The target is a DNA-binding MarR family transcriptional regulator from Hyphomicrobiales, and the binder is a nanobody; residues are numbered sequentially along each chain.

Target sequence: MSHPCFCILLRQAARKTSSVYDNALAPLGINVAQFSTLRKIRRAGSISLTELAHLSELDRSTMGRNVKVLQRMGLIEPAVSDDHRETSVTLTAEGRDLVERGGPLWDQAQEEIEAKLGEDGVEQLQSLLRSLD

Starting binder sequence: EVQLVESGGGVVQPGGSLRLSCAASGSIFSGAVLAWYRQAPGKQRELVALIFPDGGTRSADSVKGRFTISRVNAKDTVYLQMNSLRPEDTALYYCYMNARIGSDYEEYWGQGTLVTVSS

The predicted pose of the binder on its target:
Amino acid sequence: MSHPCFCILLRQAARKTSSVYDNALAPLGINVAQFSTLRKIRRAGSISLTELAHLSELDRSTMGRNVKVLQRMGLIEPAVSDDHRETSVTLTAEGRDLVERGGPLWDQAQEEIEAKLGEDGVEQLQSLLRSLD
Amino acid sequence: EVQLVESGGGVVQPGGSLRLSCAASGSIFSGAVLAWYRQAPGKQRELVALIFPDGGTRSADSVKGRFTISRVNAKDTVYLQMNSLRPEDTALYYCYMNARIGSDYEEYWGQGTLVTVSS
Repeated sequence: MSHPCFCILLRQAARKTSSVYDNALAPLGINVAQFSTLRKIRRAGSISLTELAHLSELDRSTMGRNVKVLQRMGLIEPAVSDDHRETSVTLTAEGRDLVERGGPLWDQAQEEIEAKLGEDGVEQLQSLLRSLD
Repeated sequence: EVQLVESGGGVVQPGGSLRLSCAASGSIFSGAVLAWYRQAPGKQRELVALIFPDGGTRSADSVKGRFTISRVNAKDTVYLQMNSLRPEDTALYYCYMNARIGSDYEEYWGQGTLVTVSS
């Protein structure tokens, strides 16, 4: 009786849960990571790439590439910032509209995960993650 | 291999109309974000219009009311209907697609189709 590497097991759990959100968000043509990034920008109003990378726990170059894709999709645009040496971004009208339309789709994914896990499963997942700190 | 093939460019007089088409291969079209970009000589590439899988659209202010983007998923084709054309609309027009491949999204560009508006 053996079990898989715990790292592999957690990666499988992450893939399974991400698939639920990505499928729910498919009508918008974006994945859960992109939607999360857009929501962070909406909350800030205008945000530097350095701060956005920090909030997203990504390095600056990775965030730069992700932001360029979102710009090409017409969802974000450059913004004036207090730090003239650094690029800031804000949502376009279409980006704000997409985030608004995404809320109900995100809620559907949240409900699906809650149903799959049950009340006890949701609590256990949060407790499990705290134990890994 | 995914390819985007634009067509419908040409020479027209001011006030004229053209319809651009972009056909995609690879059966990844229906879930994609699609757009038209253009690049005039000496200028940066700029967004003209885009359309989301759910049918939402956006157009640049310079073309609102004159250009309409649409998609027909059954044909894997996105269109740009260009009306009331002006000389400043002269540019190379590129098809853009951002589509899901497995668990990732990938960007695709066409080679471009030339639109010339001249008096």

No laboratory measurements were used: the structures and the effects on binding described here are all computational predictions.

The first variant carries the mutation R58H in CDR2 of the starting binder. R58 packs on the target's E94, an acidic helix residue. The mutation is predicted to be beneficial, and the variant becomes the current lead. H58 still packs on E94, while the binder's Y105 shifts, giving up G29 and I30 on the target and reaching Q34. The contacts do not fully explain the gain, though histidine, a polar ring that can carry positive charge, plausibly suits an acidic neighbor.

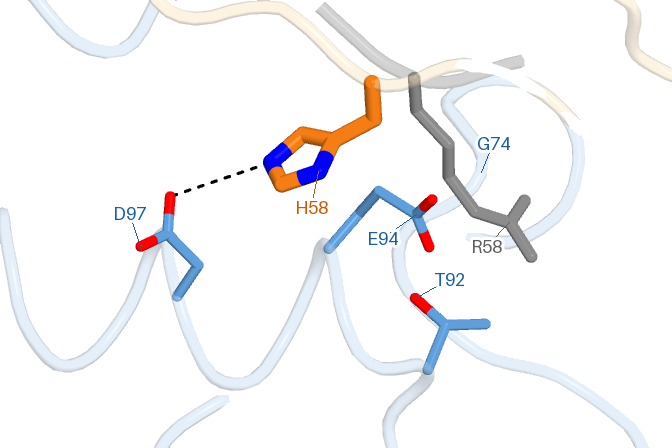
R58H in close-up, with the old side chain in gray, the new one in orange and the target's G74, T92, E94 and D97 in blue. Each close-up shows one of several predicted models, with close polar atoms joined by dashes; only those that persist from model to model count as bonds in the text.

The next variant combines V33D in CDR1 with D104Y in CDR3. In the current lead, V33 packs on the target's G29 and M73, and D104 makes only slight contact with N31. Predicted binding is greatly reduced, so the lead is unchanged. The model no longer places the binder reliably, and no new contacts can be read. A charged aspartate in place of valine beside M73 may be unfavorable, but the two mutations were not separated.

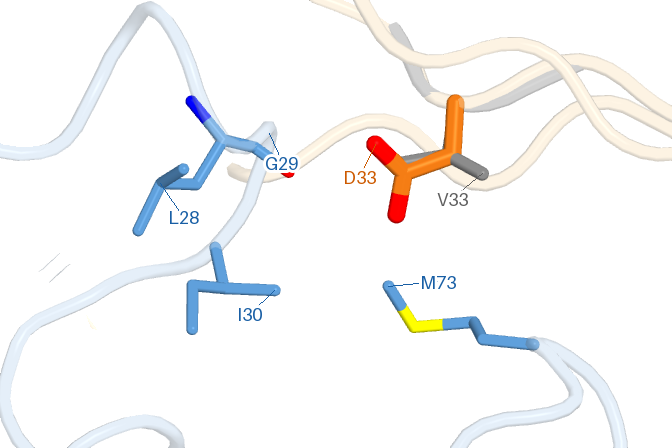
V33D laid onto the earlier design's pose, near the target's L28, G29, I30 and M73.

R100S changes a CDR3 residue that, in the current lead, forms a salt bridge with the target's D22, hydrogen-bonds to that residue's backbone, and packs on D22 and N31. The variant is predicted to bind worse and is set aside. S100 instead packs on I30 and hydrogen-bonds to Q34, and the backbone of the binder's D104 gains a hydrogen bond to N31. These additions apparently do not make up for the lost charge pairing with D22, which serine cannot provide.

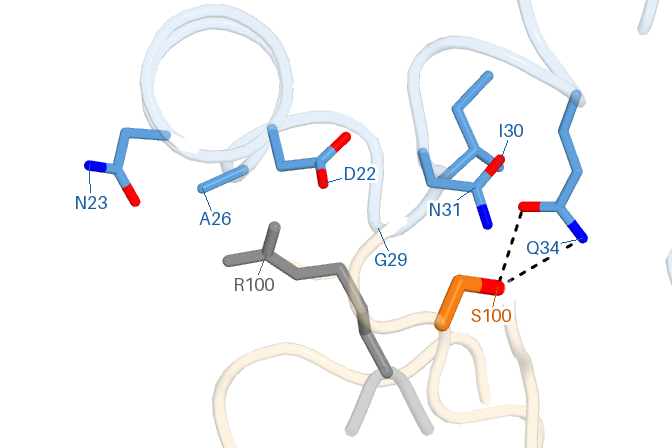
R100S in close-up, with the target's D22, N23, A26, G29, I30, N31 and Q34.

D54S alters a CDR2 residue with two roles. The backbone of D54 hydrogen-bonds with the backbone of the target's P27, and its side chain forms a salt bridge with R101; the residue also packs on P27. The mutation is predicted to be strongly deleterious, and the current lead stays in place. No dependable binding pose remains. Serine is polar but uncharged, so loss of the ionic partner for R101 is the likely reason.

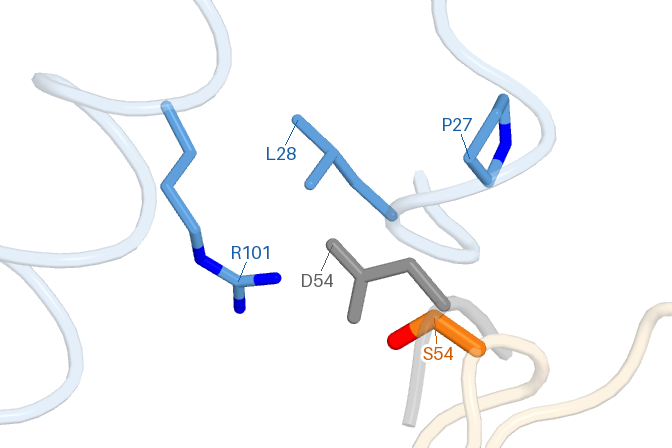
D54S in close-up, with the target's P27, L28 and R101.

Another double variant joins P53V in CDR2 to R100Y in CDR3. P53 packs on the target's P27, L28 and G29, while R100 makes the D22 and N31 contacts already described. Together the mutations are predicted to be very harmful, and neither is kept. The predicted complex loses its defined arrangement. Tyrosine cannot replace arginine's positive charge near D22, and valine lacks proline's rigid ring, but this variant cannot show which change matters more.

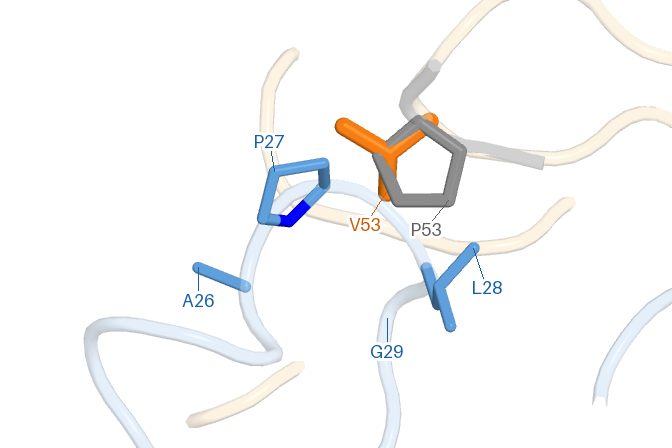
P53V in close-up, with the target's A26, P27, L28 and G29.

Y96I replaces a CDR3 tyrosine that packs on the target's R72. The mutation is predicted to diminish binding severely, leaving the lead as it was. The model gives no trustworthy position for the binder, so I96 has no contacts to compare. Isoleucine is greasy but not aromatic; the likely loss is the flat, polar-edged ring that lies against the arginine.

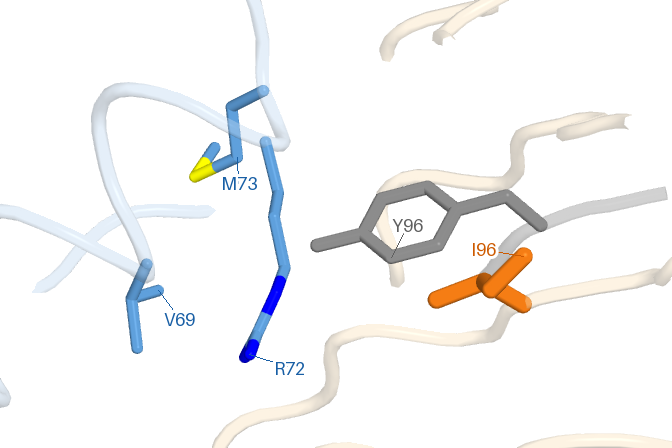
Y96I in close-up, with the target's V69, R72 and M73.

F52M in CDR2 is paired with R100N in CDR3. F52 packs on the target's L75 and L98, and R100 still holds its salt bridge with D22. Predicted binding falls sharply, and the pair is not carried forward. Once more the binder has no reliable placement. Asparagine removes the charge opposite D22, and methionine removes an aromatic ring from a hydrophobic patch; either or both could contribute.

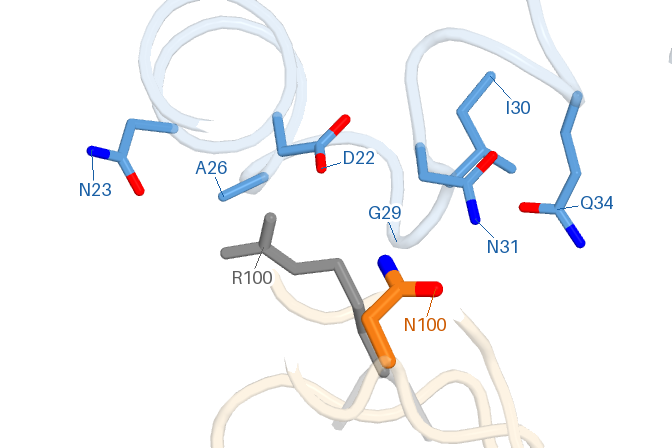
R100N in close-up, with the target's D22, N23, A26, G29, I30, N31 and Q34.

V33S returns to the CDR1 position that packs on the target's G29 and M73, this time as a single mutation. It is predicted to be helpful, and the variant is the new current lead. S33 itself makes only faint contact with L28, G29 and M73. Elsewhere on the binder, Y37 now packs on R72, while Y105 packs on G29 and hydrogen-bonds to the backbone of I30. In exchange, Y96 loses its packing on R72, N98 its packing on M73, and Y105 its contact with Q34. Serine's smaller size may let the neighboring tyrosines settle differently.

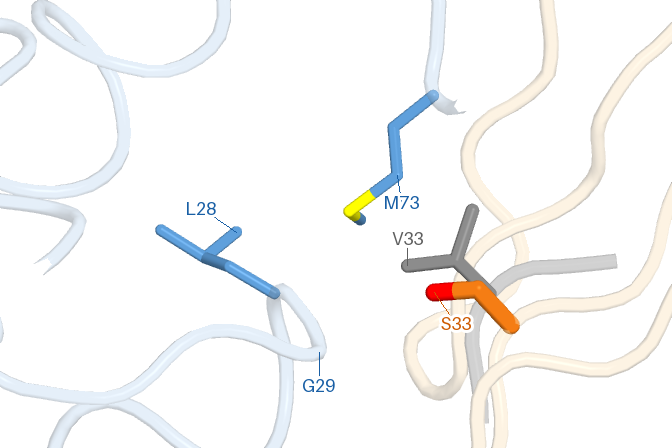
V33S in close-up, with the target's L28, G29 and M73.

F52D places an acidic residue where F52 packs on the target's L75 and L98. The variant is predicted to bind much worse, and the current lead does not change. No convincing pose is recovered. Aspartate is small and charged, so it is poorly matched to two leucines that had been covered by an aromatic ring.

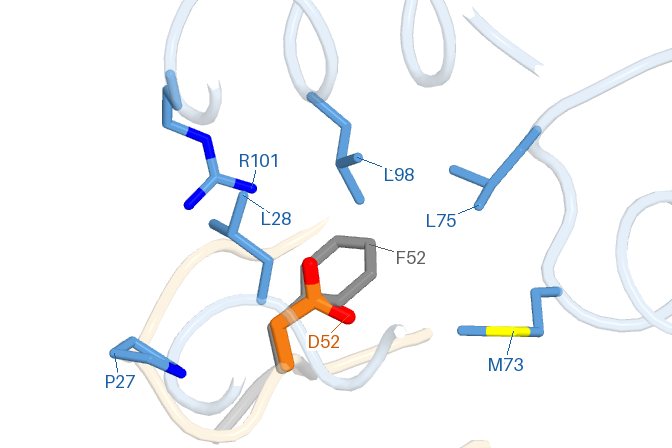
F52D laid onto the earlier design's pose, near the target's P27, L28, M73, L75, L98 and R101.

S59D changes a CDR2 residue at the edge of the interface, where S59 only grazes the target's E94. Despite that modest starting role, the mutation is predicted to be highly deleterious and is dropped. D59 keeps no lasting contact with the target. Repulsion between two acidic side chains, D59 on the binder and E94 on the target, is a reasonable explanation.

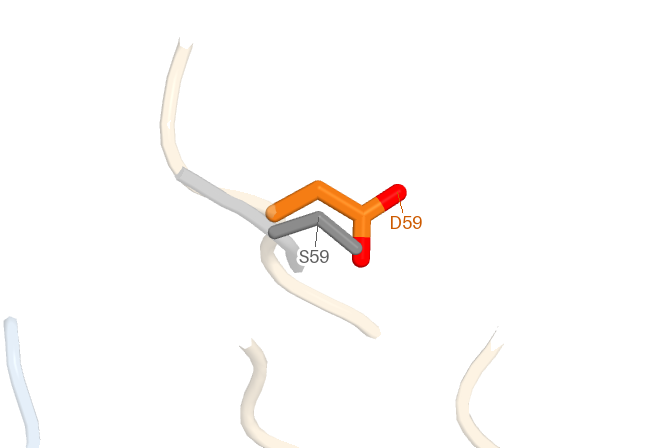
S59D in close-up, with no target residue close enough to be drawn.

P53I tests the CDR2 proline on its own. P53 packs on the target's P27, L28 and G29. The mutation is predicted to be severely harmful, and proline is retained. The model cannot settle on a position for the variant. Isoleucine is also hydrophobic, so greasiness alone seems insufficient here; its flexible, branched side chain lacks proline's compact, rigid shape.

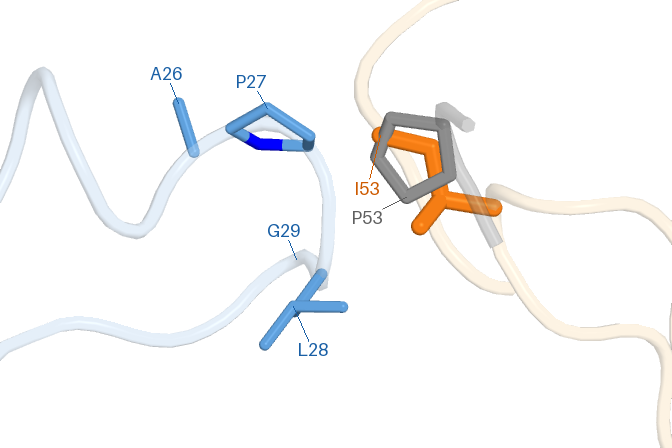
P53I in close-up, with the target's A26, P27, L28 and G29.

P53E puts a longer, negatively charged side chain at the same place, against the same P27, L28 and G29 of the target. Predicted binding is drastically reduced, and the lead stands. The complex again has no well-defined pose. Glutamate's charge is a poor match for this largely nonpolar contact, and it too lacks the proline ring.

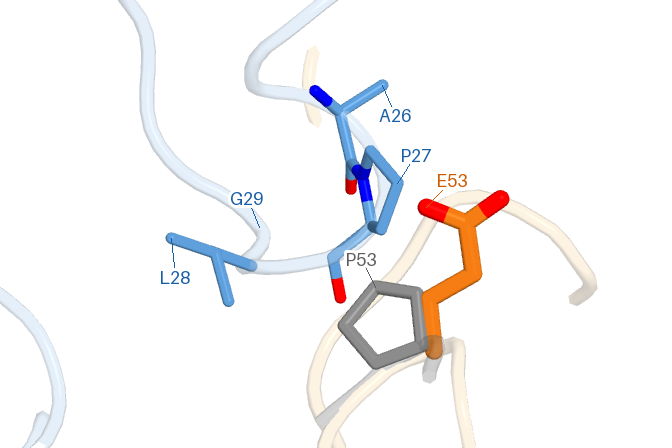
P53E laid onto the earlier design's pose, near the target's A26, P27, L28 and G29.

F52Y and G56H are introduced together in CDR2. F52 packs on the target's L75 and L98, whereas G56 has no steady contact with the target. The combination is predicted to boost binding, and both mutations enter the new current lead. Y52 keeps the packing on L75 and L98 and adds a hydrogen bond to the backbone of M73; H56 now packs on R101. Tyrosine retains the aromatic ring while adding a polar hydroxyl, and histidine supplies a side chain where glycine has none. The separate contributions are unknown.

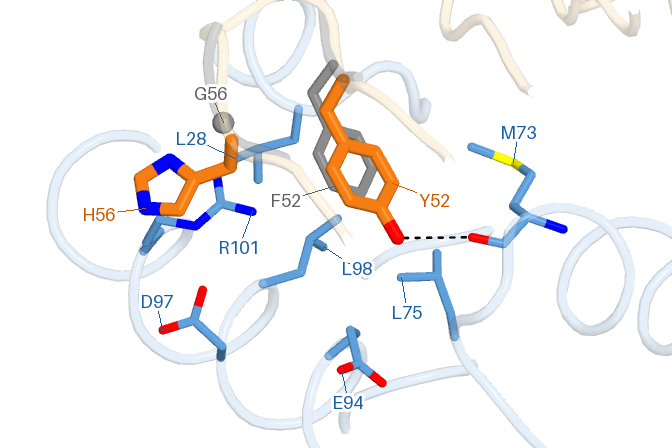
F52Y and G56H in close-up, with the target's L28, M73, L75, E94, D97, L98 and R101.

N98Q lengthens a CDR3 side chain that packs on the target's M73. The variant is predicted to bind worse, and N98 is kept. Q98 still packs on M73 and adds V69, but contacts change elsewhere. The binder's Y52 trades its hydrogen bond to the M73 backbone for one to E94 and loses L75, while R100 trades its hydrogen bond to N23 for one to the D22 backbone and packs on I30. The extra length may disturb this arrangement, although the contact changes do not settle the cause.

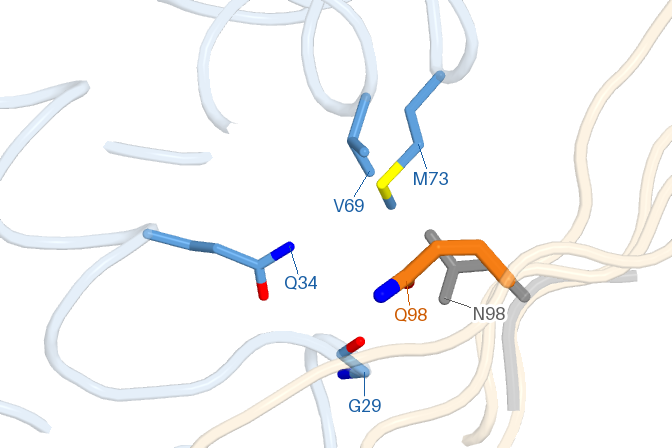
N98Q in close-up, with the target's G29, Q34, V69 and M73.

Y52M and P53N change two adjacent CDR2 residues. Y52 hydrogen-bonds to the backbone of the target's M73 and packs on L75 and L98; P53 packs on P27, L28 and G29. The pair is predicted to be extremely unfavorable, and neither mutation is adopted. No stable placement emerges. Methionine gives up both the ring and the hydroxyl, and asparagine gives up the proline ring, but their effects cannot be told apart.

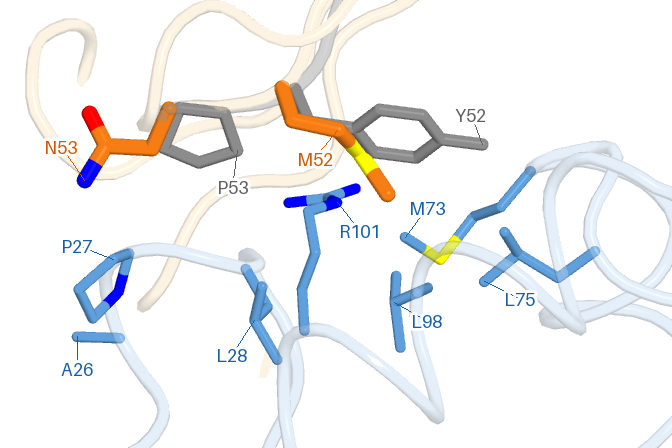
Y52M and P53N in close-up, with the target's A26, P27, L28, M73, L75, L98 and R101.

P53W brings a large aromatic side chain to the proline position, again facing the target's P27, L28 and G29. The mutation is predicted to impair binding greatly, so P53 remains. The model finds no credible pose. Tryptophan is much bulkier than proline, and probably too large for the space proline fills.

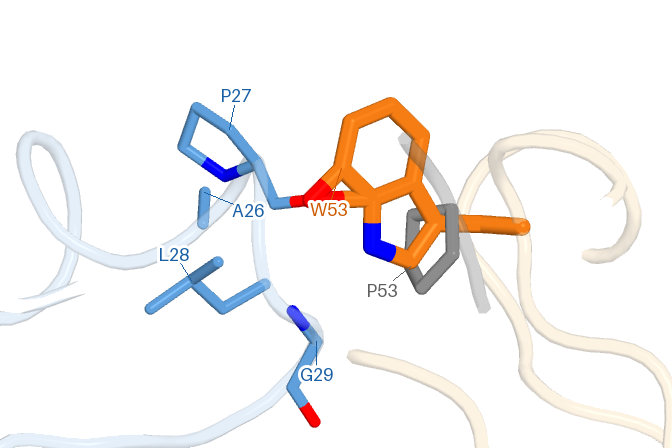
P53W in close-up, with the target's A26, P27, L28 and G29.

The overall best is therefore the variant with R58H, V33S, F52Y and G56H, which is predicted to bind far better than the starting binder.

Final binder sequence: EVQLVESGGGVVQPGGSLRLSCAASGSIFSGASLAWYRQAPGKQRELVALIYPDGHTHSADSVKGRFTISRVNAKDTVYLQMNSLRPEDTALYYCYMNARIGSDYEEYWGQGTLVTVSS

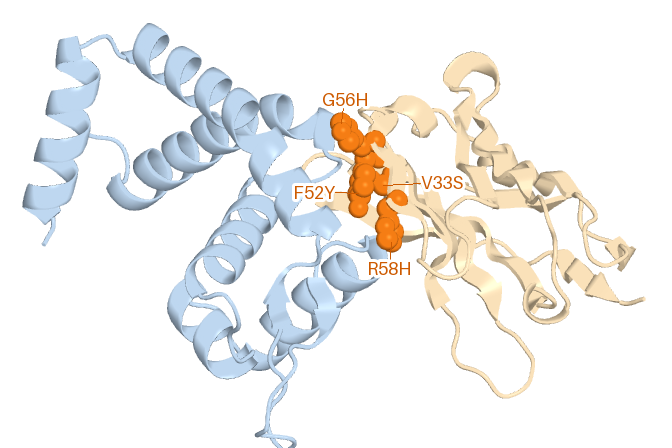
The whole final complex, with the target in pale blue, the binder in pale orange and the side chains that differ from the start as orange spheres.

Taken together, the predictions favor a binder whose CDR2 carries much of the interface. Position 53 wants proline against P27, L28 and G29: isoleucine, glutamate and tryptophan each fail alone, and valine and asparagine fail in pairs. Position 54 wants aspartate to pair with R101. Position 52 favors an aromatic side chain over L75 and L98, with tyrosine also reaching the M73 backbone; aspartate should be avoided, and methionine is doubtful, having been tried only in pairs. Histidine is favored at 58, beside E94, and is acceptable at 56, near R101, though its own share of the gain is unproven. Added negative charge at 59 is best avoided.

In CDR1, position 33 favors small, uncharged serine over valine, while aspartate is suspect from a paired test. In CDR3, arginine at 100 suits the area around D22 and N23; serine is predicted to be worse, and tyrosine and asparagine appear only in failed pairs. Asparagine is preferred to the longer glutamine at 98, and tyrosine to isoleucine at 96, even though Y96 has no listed contact in the final complex. Y37, Y105 and E107 also contribute contacts, the last through a salt bridge with R72, but they were never varied, so their importance remains untested.